# Side-chain requirements at a nanobody interface with a CarD-like domain

A surface that mixes charged side chains with exposed nonpolar groups poses a double problem: a binder must replace the water it strips from the charges while covering the nonpolar groups without crowding them. The site examined here, on a CarD-like/TRCF RNAP-interacting domain-containing protein from *Paenibacillus*, presented such a mixture across its strands, loops and a helix end. All structures and outcomes were computed by a predictive model, not measured, and real binding may differ.

Target sequence: MNGIKAGEMVFYPLHGVGLLEEKVTRLYEDKEKDYFKVYFEELKMDIFIPEDSAEQQGIRPLTSQDMLEQSQIHFFEKFCELPLLAFERKKLLDLKLKTGDIFCVTEVIRDLVCAPQYELKLGFQDKLLLEAACKLLKNELMYVLDLSDEKASDILKEMMKKRLKYK

Starting nanobody sequence: QVQLVESGGGLVQAEGSLRLSCLVSGDLSAAKIGGWYRQAPGKQREFVARINSDGDTGYADSVRGRFTISKDNSKKTLYLQMGSLQPEDTAVYYCRLLRNKLYWGQGTQVTVSS

Structure prediction before any mutation:
């Protein structure tokens, strides 16, 4: 969050993509606190987020176009085998998604899509995590590259089909 | 692909008014959020106003009641009507447009003399 300027976009896992309007100081319980005032178009409202907890809440800047392109190359690198125990696997993948790092998001998608190659069967929680990761990547494609929902979905589907042809 | 060109800046005395225009070289009706930001020398860029696709507006506390953001889709133009201007409003004003991607104008100087 440090270094994000007014007018830049942020991602907030709870509310999606928002637009940082300003930092404001408000009194809370008789103390001055700094807040990020972020407008979320999907909600049609401003949300005031305490500056000192923004990163802990998972708020991050959107990925640069260059980094997004590099993450797509990373998607086709050798996959990593996931933990066999479902609880360990969920914990690992949840942590990756919480980082907000686009490389971590693409790794979650890649490694889940590739899991059948070493006969790991995906359960219900794995499918939910895959869906969440795909939604995150789709949003980055849409907002970073100025793409429609349909075009971003098509790109994601094509990437996943192509990945199945790689070892 | 989308370009934003601001105009209407200049020198004005305190308590004066100016209207800024931002001409959009693309489909303004496809934009999700239009907005104005400003940056004074030595300071960080700060929010001024936004308008969403439904016409709902939001303002920084420092300009609420004095400034009005509007848009005209047929003219592909965002506007900022600035009233009761004060020396602290002196800044470069930037138009900003969000379709899915952010687009910024080059800025127009507003100088308010005391």
């Amino acid at each position: 969050m440090n270094g994000i300027k007014a007018g830049e976009m942020v991602f907030y896992p709870l509310h999606g993509v928002g637009l940082l309007e300003e930092k404001v100081t408000r009194l809370y319980e008789d103390k001055e606190k700094d807040y990020f005032k972020v407008y979320f178009e999907e909600l049609k409202m401003d949300i005031f987020i305490p500056e000192d907890s923004a990163e802990q809440q998972g708020i991050r800047p959107l990925t640069s176009q260059d980094m997004l392109e590099q993450s797509q190359i990373h998607f086709f690198e050798k996959f990593c085998e996931l933990p066999l125990l479902a609880f360990e696997r969920k914990k690992l993948l949840d942590l990756k998604l919480k980082t907000g790092d686009i490389f971590c998001v693409t790794e979650v998608i890649r490694d889940l899509v590739c899991a059948p190659q070493y006969e790991l069967k995906l359960g219900f929680q794995d499918k939910l995590l895959l869906e969440a990761a795909c939604k995150l990547l789709k949003n980055e494609l849409m907002y970073v590259l100025d793409l429609s929902d349909e075009k971003a979905s098509d790109i994601l589907k094509e990437m996943m089909k192509k990945r199945l042809k790689y070892k | 692909q989308v370009q934003l060109v601001e105009s209407g800046g200049g020198l004005v005395q305190a308590e004066g008014s100016l209207r800024l225009s931002c001409l959009v070289s693309g489909d303004l009706s496809a934009a999700k959020i239009g907005g104005w930001y400003r940056q004074a020398p030595g300071k960080q860029r700060e929010f001024v106003a936004r308008i969403n696709s439904d016409g709902d507006t939001g303002y920084a506390d420092s300009v609420r009641g004095r400034f009005t953001i509007s848009k005209d889709n047929s003219k592909k133009t965002l506007y900022l009507q600035m009233g009761s201007l004060q020396p602290e409003d002196t800044a470069v004003y930037y138009c900003r447009l969000l379709r899915n991607k952010l687009y910024w104008g080059q800025g127009t100087q507003v100088t308010v003399s005391s």

Residues were numbered sequentially along each chain, not by an antibody convention. Each design was made from, and compared with, the best one so far, termed the reference.

## CDR3 and CDR2 at the acidic patches

The substitution Lys101Trp replaced a CDR3 lysine that lay against target Asp146 and hydrogen-bonded to it through its backbone. With this change, the target was predicted to find the nanobody a looser partner. No reliable binding pose emerged, so poor accommodation of the bulky indole remained a conjecture.

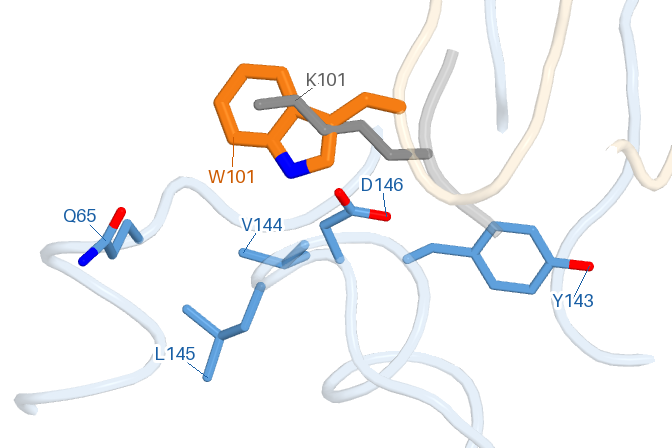
Lys101Trp, with the old side chain in gray, the new one in orange and target residues, including Tyr143, Val144 and Asp146, in blue. Throughout, dashed lines are the polar contacts of just the one model drawn; the discussion ignores those that don't recur across predictions.

Asn100Val altered the neighbouring residue, which rested on target Tyr143 and Asp146 and hydrogen-bonded to Asp146 and the Leu147 backbone. The change seemed to hurt predicted binding. The complex could not be placed with confidence, but valine lacks the amide that probably suited the target's exposed backbone.

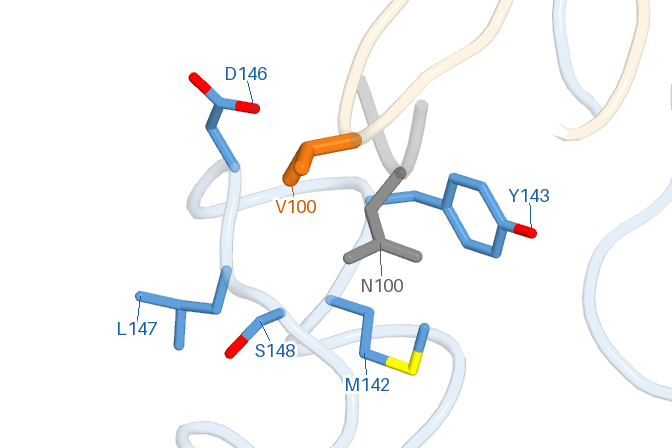
Asn100Val beside target Tyr143, Asp146 and Leu147.

Arg99Lys exchanged one cation for another at a CDR3 position that formed a salt bridge with target Asp146. Affinity was expected to hold roughly steady. Lysine made no lasting contact, and binder Lys101 lost its backbone bond to Asp146, suggesting that neither interaction contributed much.

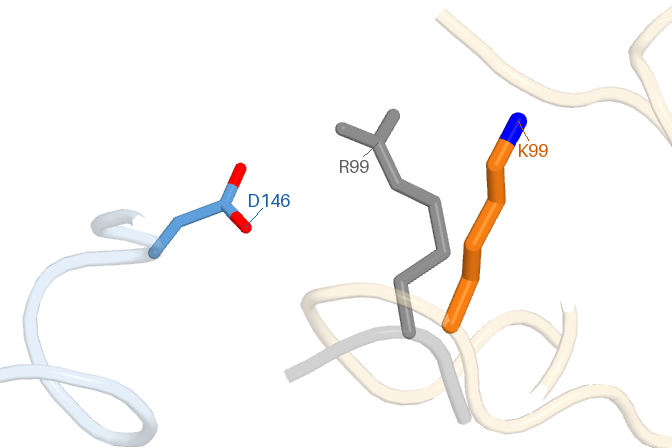
Arg99Lys with target Asp146.

Arg50Trp + Tyr59Asn changed CDR2. Arg50 had formed salt bridges with target Glu21 and Asp46 while lying against Glu21 and Tyr39, and the backbone of binder Tyr59 had bonded to target Lys37. According to the model, the pair likely diminished binding greatly. No dependable pose was obtained. Removing a cation from between two carboxylates was a plausible cause, although this design did not separate the substitutions.

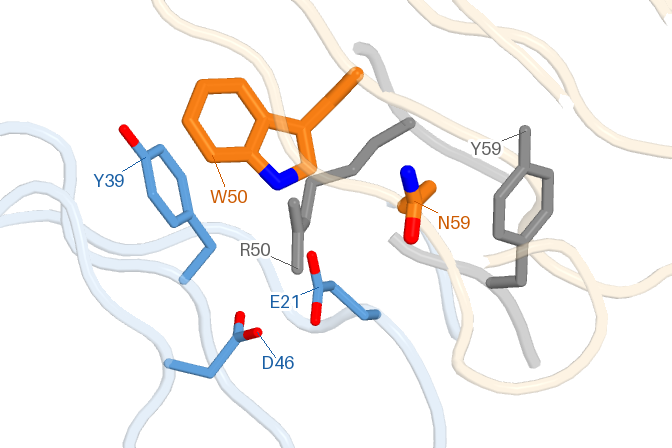
Arg50Trp + Tyr59Asn with target Glu21, Tyr39 and Asp46.

Arg99His put a shorter, largely neutral ring in place of the arginine paired with target Asp146. What followed for predicted binding was essentially no net effect. Histidine found no stable partner, and binder Asp61 came near the like charge of target Glu22. The salt bridge again appeared dispensable, and the starting nanobody remained the reference.

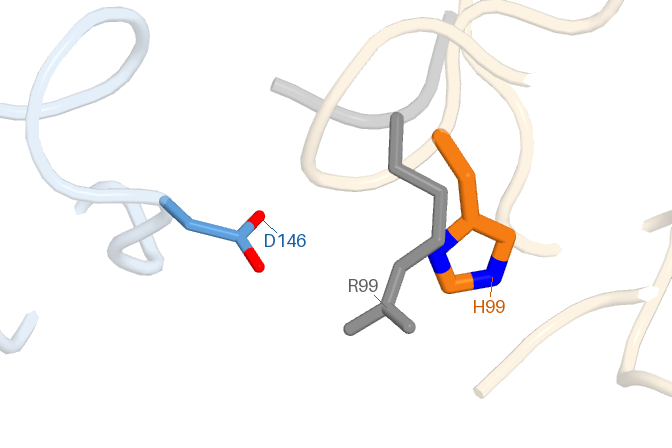
Arg99His with target Asp146.

## CDR1 and CDR3 around the nonpolar strand surface

Ile33Val + Leu102Lys altered two hydrophobic residues: Ile33 in CDR1 had touched target Leu19 and Tyr39, and Leu102 in CDR3 had touched target Glu8, Met9 and Leu19. The target was predicted to find this design a tighter partner, and it became the reference.

Val33 kept only the Tyr39 contact, while Lys102 merely grazed the target. Elsewhere, binder Lys32 met target Glu41, binder Asn100 settled against target Leu147, and binder Arg96 left target Leu19 to hydrogen-bond with the Gly7 backbone. The loops may have seated more comfortably, but neither substitution could be credited alone.

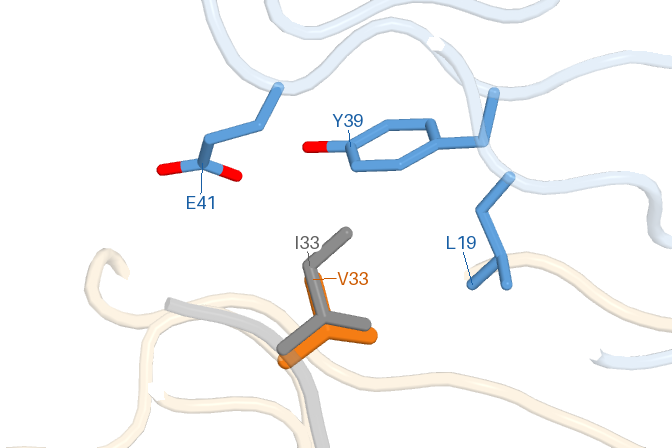
Ile33Val with target Leu19, Tyr39 and Glu41.

Asn100Ile replaced the asparagine that now lay against target Asp146 and Leu147 and bonded to the latter's backbone. In the model, the change appeared harmful. Isoleucine only brushed Asp146, binder Lys101 lost its hold on that residue, and binder Lys32 lost its hydrogen bond to target Tyr143. Together with the valine result, this suggested that the amide positioned CDR3 in a way that branched hydrocarbons could not.

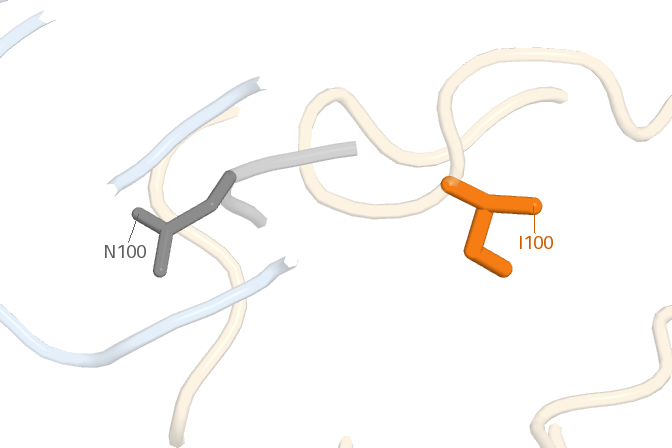
Asn100Ile, with the earlier binder superimposed on the new pose.

Val33Tyr introduced a phenol ring where valine rested on target Tyr39. With this substitution, affinity was expected to fall sharply. The model gave no trustworthy pose. Since both isoleucine and valine had been accommodated, tyrosine probably exceeded the available space.

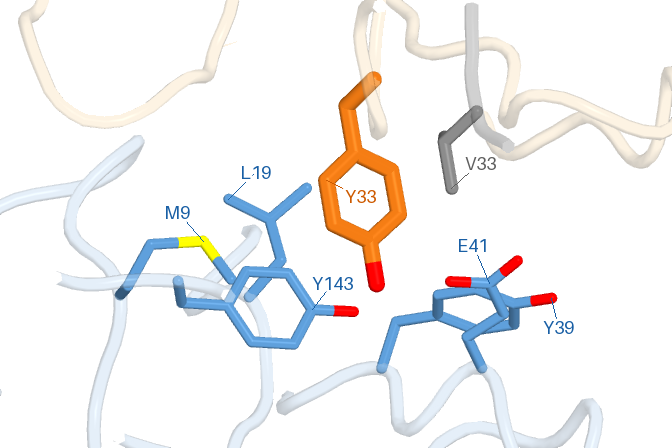
Val33Tyr among target Met9, Leu19, Tyr39, Glu41 and Tyr143.

Arg99Tyr replaced an arginine that, in this reference, only skimmed target Tyr143. The model indicated that it likely enhanced binding, and the substitution was carried forward. Tyrosine made no persistent contact, and binder Asn100 ceased to pack against target Leu147, so the contacts did not explain the gain.

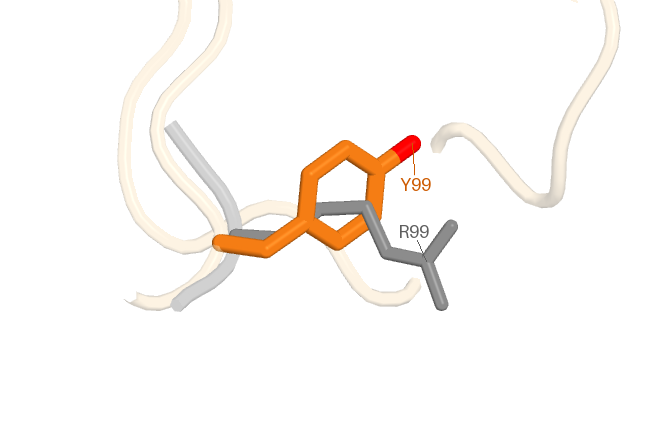
Arg99Tyr in the binder's CDR3.

## CDR2 on the polar strand surface

Arg50Asn placed a short, neutral amide where arginine had paired with target Glu21 and Asp46 and leaned on Tyr39. The predicted consequence was severe impairment. No convincing pose was found, but here position 50 had been changed alone. Asparagine, like tryptophan earlier, could not offer a positive charge on a long side chain, which the two acids probably required.

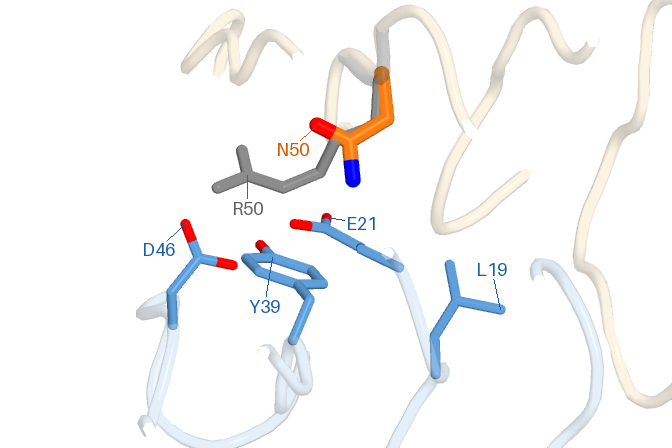
Arg50Asn, superimposed on the earlier pose, with target Leu19, Glu21, Tyr39 and Asp46.

Asn52Met + Tyr59Leu replaced an asparagine hydrogen-bonded to target Tyr39 and a tyrosine whose backbone bonded to target Lys37. The resulting nanobody was predicted to be a looser partner. Leu59 kept the backbone bond, whereas Met52 only pressed against Tyr39, and the pose shifted. Binder Lys32 left target Glu41 and Tyr143 for a salt bridge with Asp146, binder Val33 lost target Tyr39, and binder Asp54 approached the like-charged target Glu41. The missing amide bond may have allowed this slippage, though either substitution could have contributed.

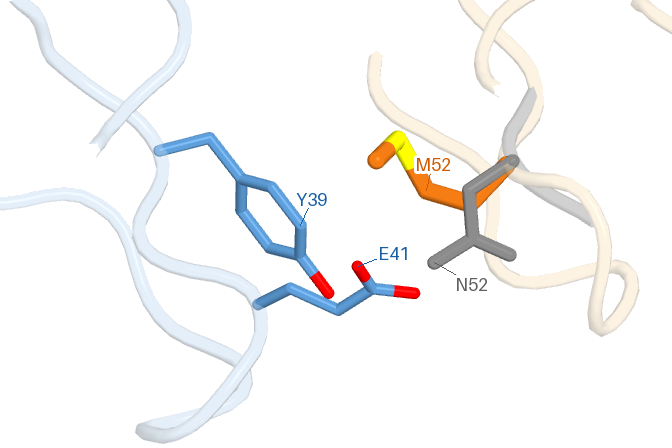
Asn52Met with target Tyr39 and Glu41, the earlier binder being superimposed on the new pose.

Ser53Gln lengthened a residue that hydrogen-bonded to target Lys44. The change seemed to do little to predicted binding and was not retained. Glutamine gave up that bond and scarcely reached target Glu41, implying that the serine's interaction was of modest value.

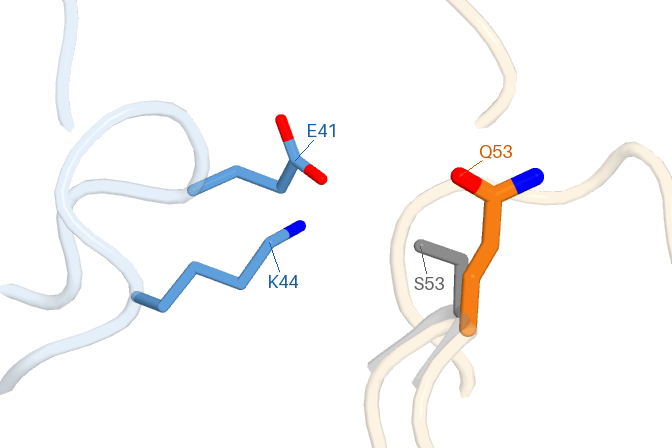
Ser53Gln with target Glu41 and Lys44.

## The base and tip of CDR3

Arg96Thr + Tyr103Phe changed both ends of CDR3, where Arg96 bonded to the backbone of target Gly7 and Tyr103 lightly touched target Asp146. Affinity was expected to rise, and the pair entered the reference. Neither new residue contacted the target steadily, but binder Lys102 now lay against target Gly7 and Leu19, while binder Lys101 lost its backbone bond to target Asp146. The smaller side chains may together have let the loop settle closer to the strands.

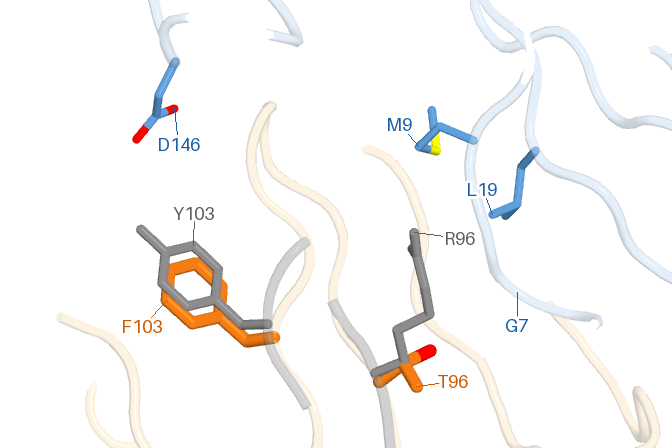
Arg96Thr + Tyr103Phe with target Gly7, Met9, Leu19 and Asp146.

Leu98Tyr enlarged a residue that sat against target Met9. By the model's account, it likely weakened binding substantially. Tyrosine kept Met9 and also reached target Tyr143, while framework Arg45 of the binder lost contact with target Lys5. These changes hardly explained so large a penalty, although a rigid ring with a polar hydroxyl may have fitted this nonpolar spot poorly.

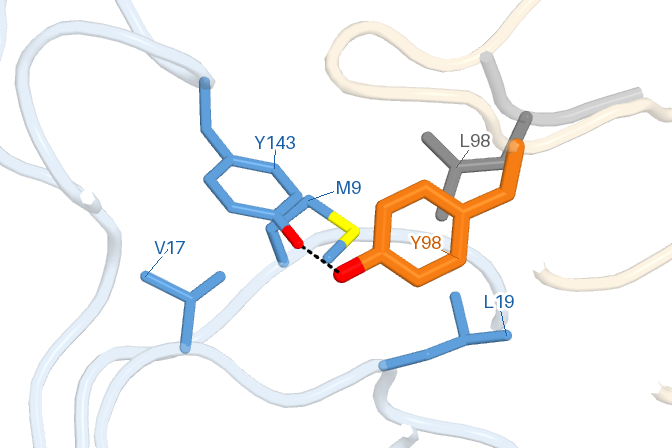
Leu98Tyr among target Met9, Val17, Leu19 and Tyr143.

Lys101Pro replaced the lysine still resting on target Asp146. The computed result was impaired binding. Proline made only glancing contact with Asp146. Although binder Leu98 gained target Leu19, CDR1 lost its contacts with target Tyr39, Glu41 and Tyr143. Proline's restricted backbone may have reshaped CDR3 and disturbed the adjacent loop.

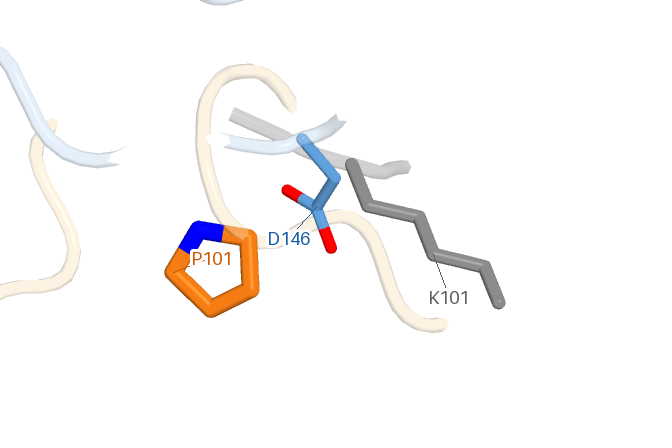
Lys101Pro with target Asp146.

## The CDR2 and CDR3 margins

Gly58Ser added a small hydroxyl-bearing side chain at a CDR2 position with no stable target contact. The target was predicted to find this nanobody a tighter partner, and it became the reference. Ser58 hydrogen-bonded to target Lys37, which no longer bonded to the backbone of binder Tyr59 or lay near binder Arg64. Binder Asn52 also packed against target Tyr39, and binder Ser53 gained a bond to target Glu41. Serine probably gave Lys37 a partner away from a repelling positive charge.

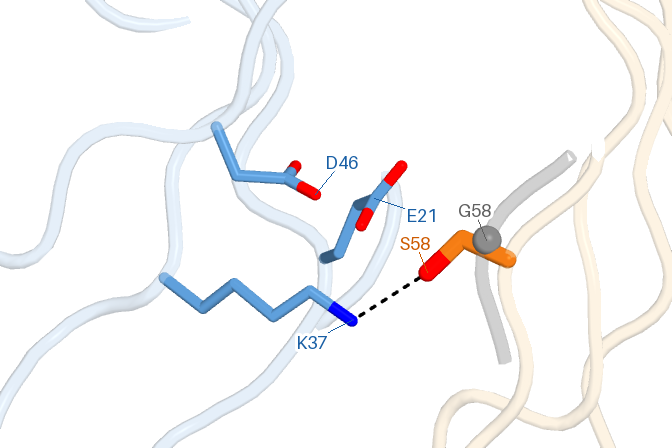
Gly58Ser with target Glu21, Lys37 and Asp46.

Asn52Trp + Lys101Tyr introduced an aromatic residue into each loop. Asn52 had both touched and hydrogen-bonded to target Tyr39, while Lys101 had rested on target Asp146 and bonded to the Val144 backbone. The pair seemed to hurt predicted binding badly, and no pose could be assigned reliably. The loss could not be apportioned, but it agreed with earlier designs that had removed either polar side chain.

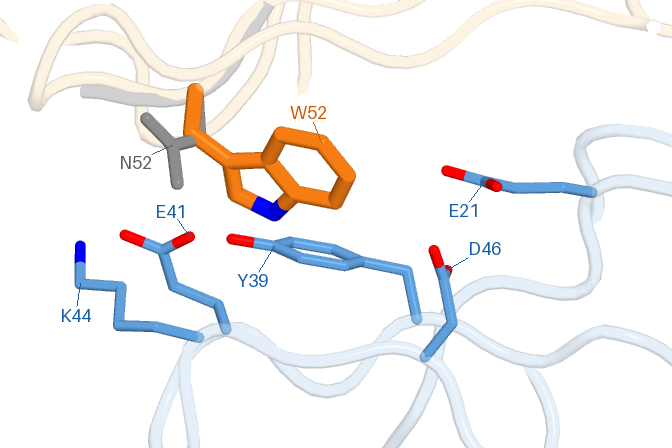
Asn52Trp, superimposed on the earlier pose, with target residues including Tyr39, Glu41 and Lys44.

Asp54Ala + Tyr99Ile replaced an aspartate that formed a salt bridge with target Lys44 and a tyrosine that now grazed target Tyr143. Affinity was expected to fall, so the reference stood. Neither new residue held a steady contact. Binder Ser53 lost its bonds to target Glu41 and Lys44, and CDR3 traded packing on target Tyr143 for new contacts with Gly7, Asp146 and Leu147. Disruption of the CDR2 polar network was a likely cause, but the removal of Tyr99 may also have mattered.

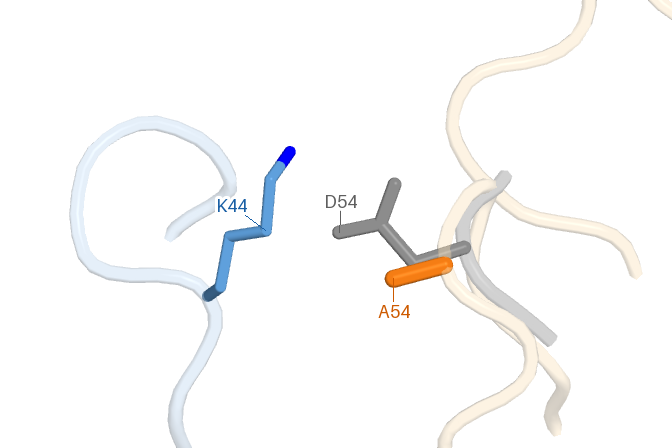
Asp54Ala with target Lys44.

## The interface as a whole

The best design carried Ile33Val + Gly58Ser + Arg96Thr + Arg99Tyr + Leu102Lys + Tyr103Phe. Its interface was modelled with confidence, and it was predicted to bind far better than the starting nanobody.

Final sequence: QVQLVESGGGLVQAEGSLRLSCLVSGDLSAAKVGGWYRQAPGKQREFVARINSDGDTSYADSVRGRFTISKDNSKKTLYLQMGSLQPEDTAVYYCTLLYNKKFWGQGTQVTVSS

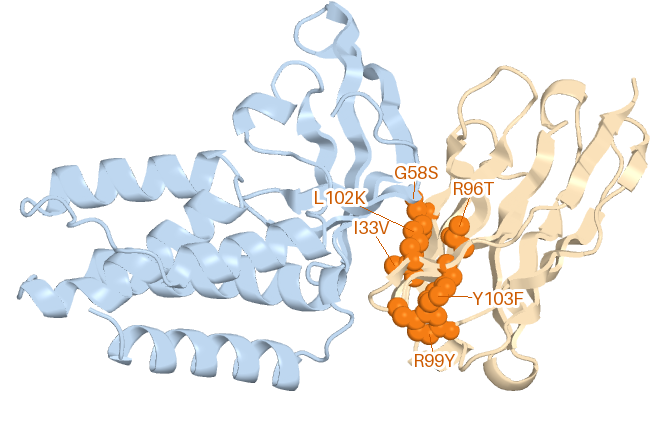
The final complex, with the target in pale blue, the binder in pale orange and the side chains that differ from the start as orange spheres.

The predictions favored a polar CDR2 matched to the target's charges. The clearest requirement was arginine at binder position 50, between target Glu21 and Asp46. Around it they favored Ser58 for target Lys37 and, on the evidence of paired substitutions only, Asn52 for target Tyr39 and Asp54 for target Lys44. In CDR3, the Asn100 amide and the flexible Lys101 suited the exposed backbone around target Asp146. The binder's Lys32 and framework residues Tyr37, Arg45, Phe47, Asp61 and Trp104 also made contacts but were never varied.

Against target Tyr39 and Met9, the predictions favored compact aliphatic residues, the binder's Val33 and Leu98. Val33 with Lys102, and Thr96 with Phe103, were supported as improvements only in pairs. Binder positions 53 and 99 were more tolerant, with an unexplained preference for tyrosine at 99. The changes to avoid in the binder, as modelled, were tyrosine at 33 or 98, branched hydrocarbons at 100, tryptophan or proline at 101, and loss of the arginine at 50.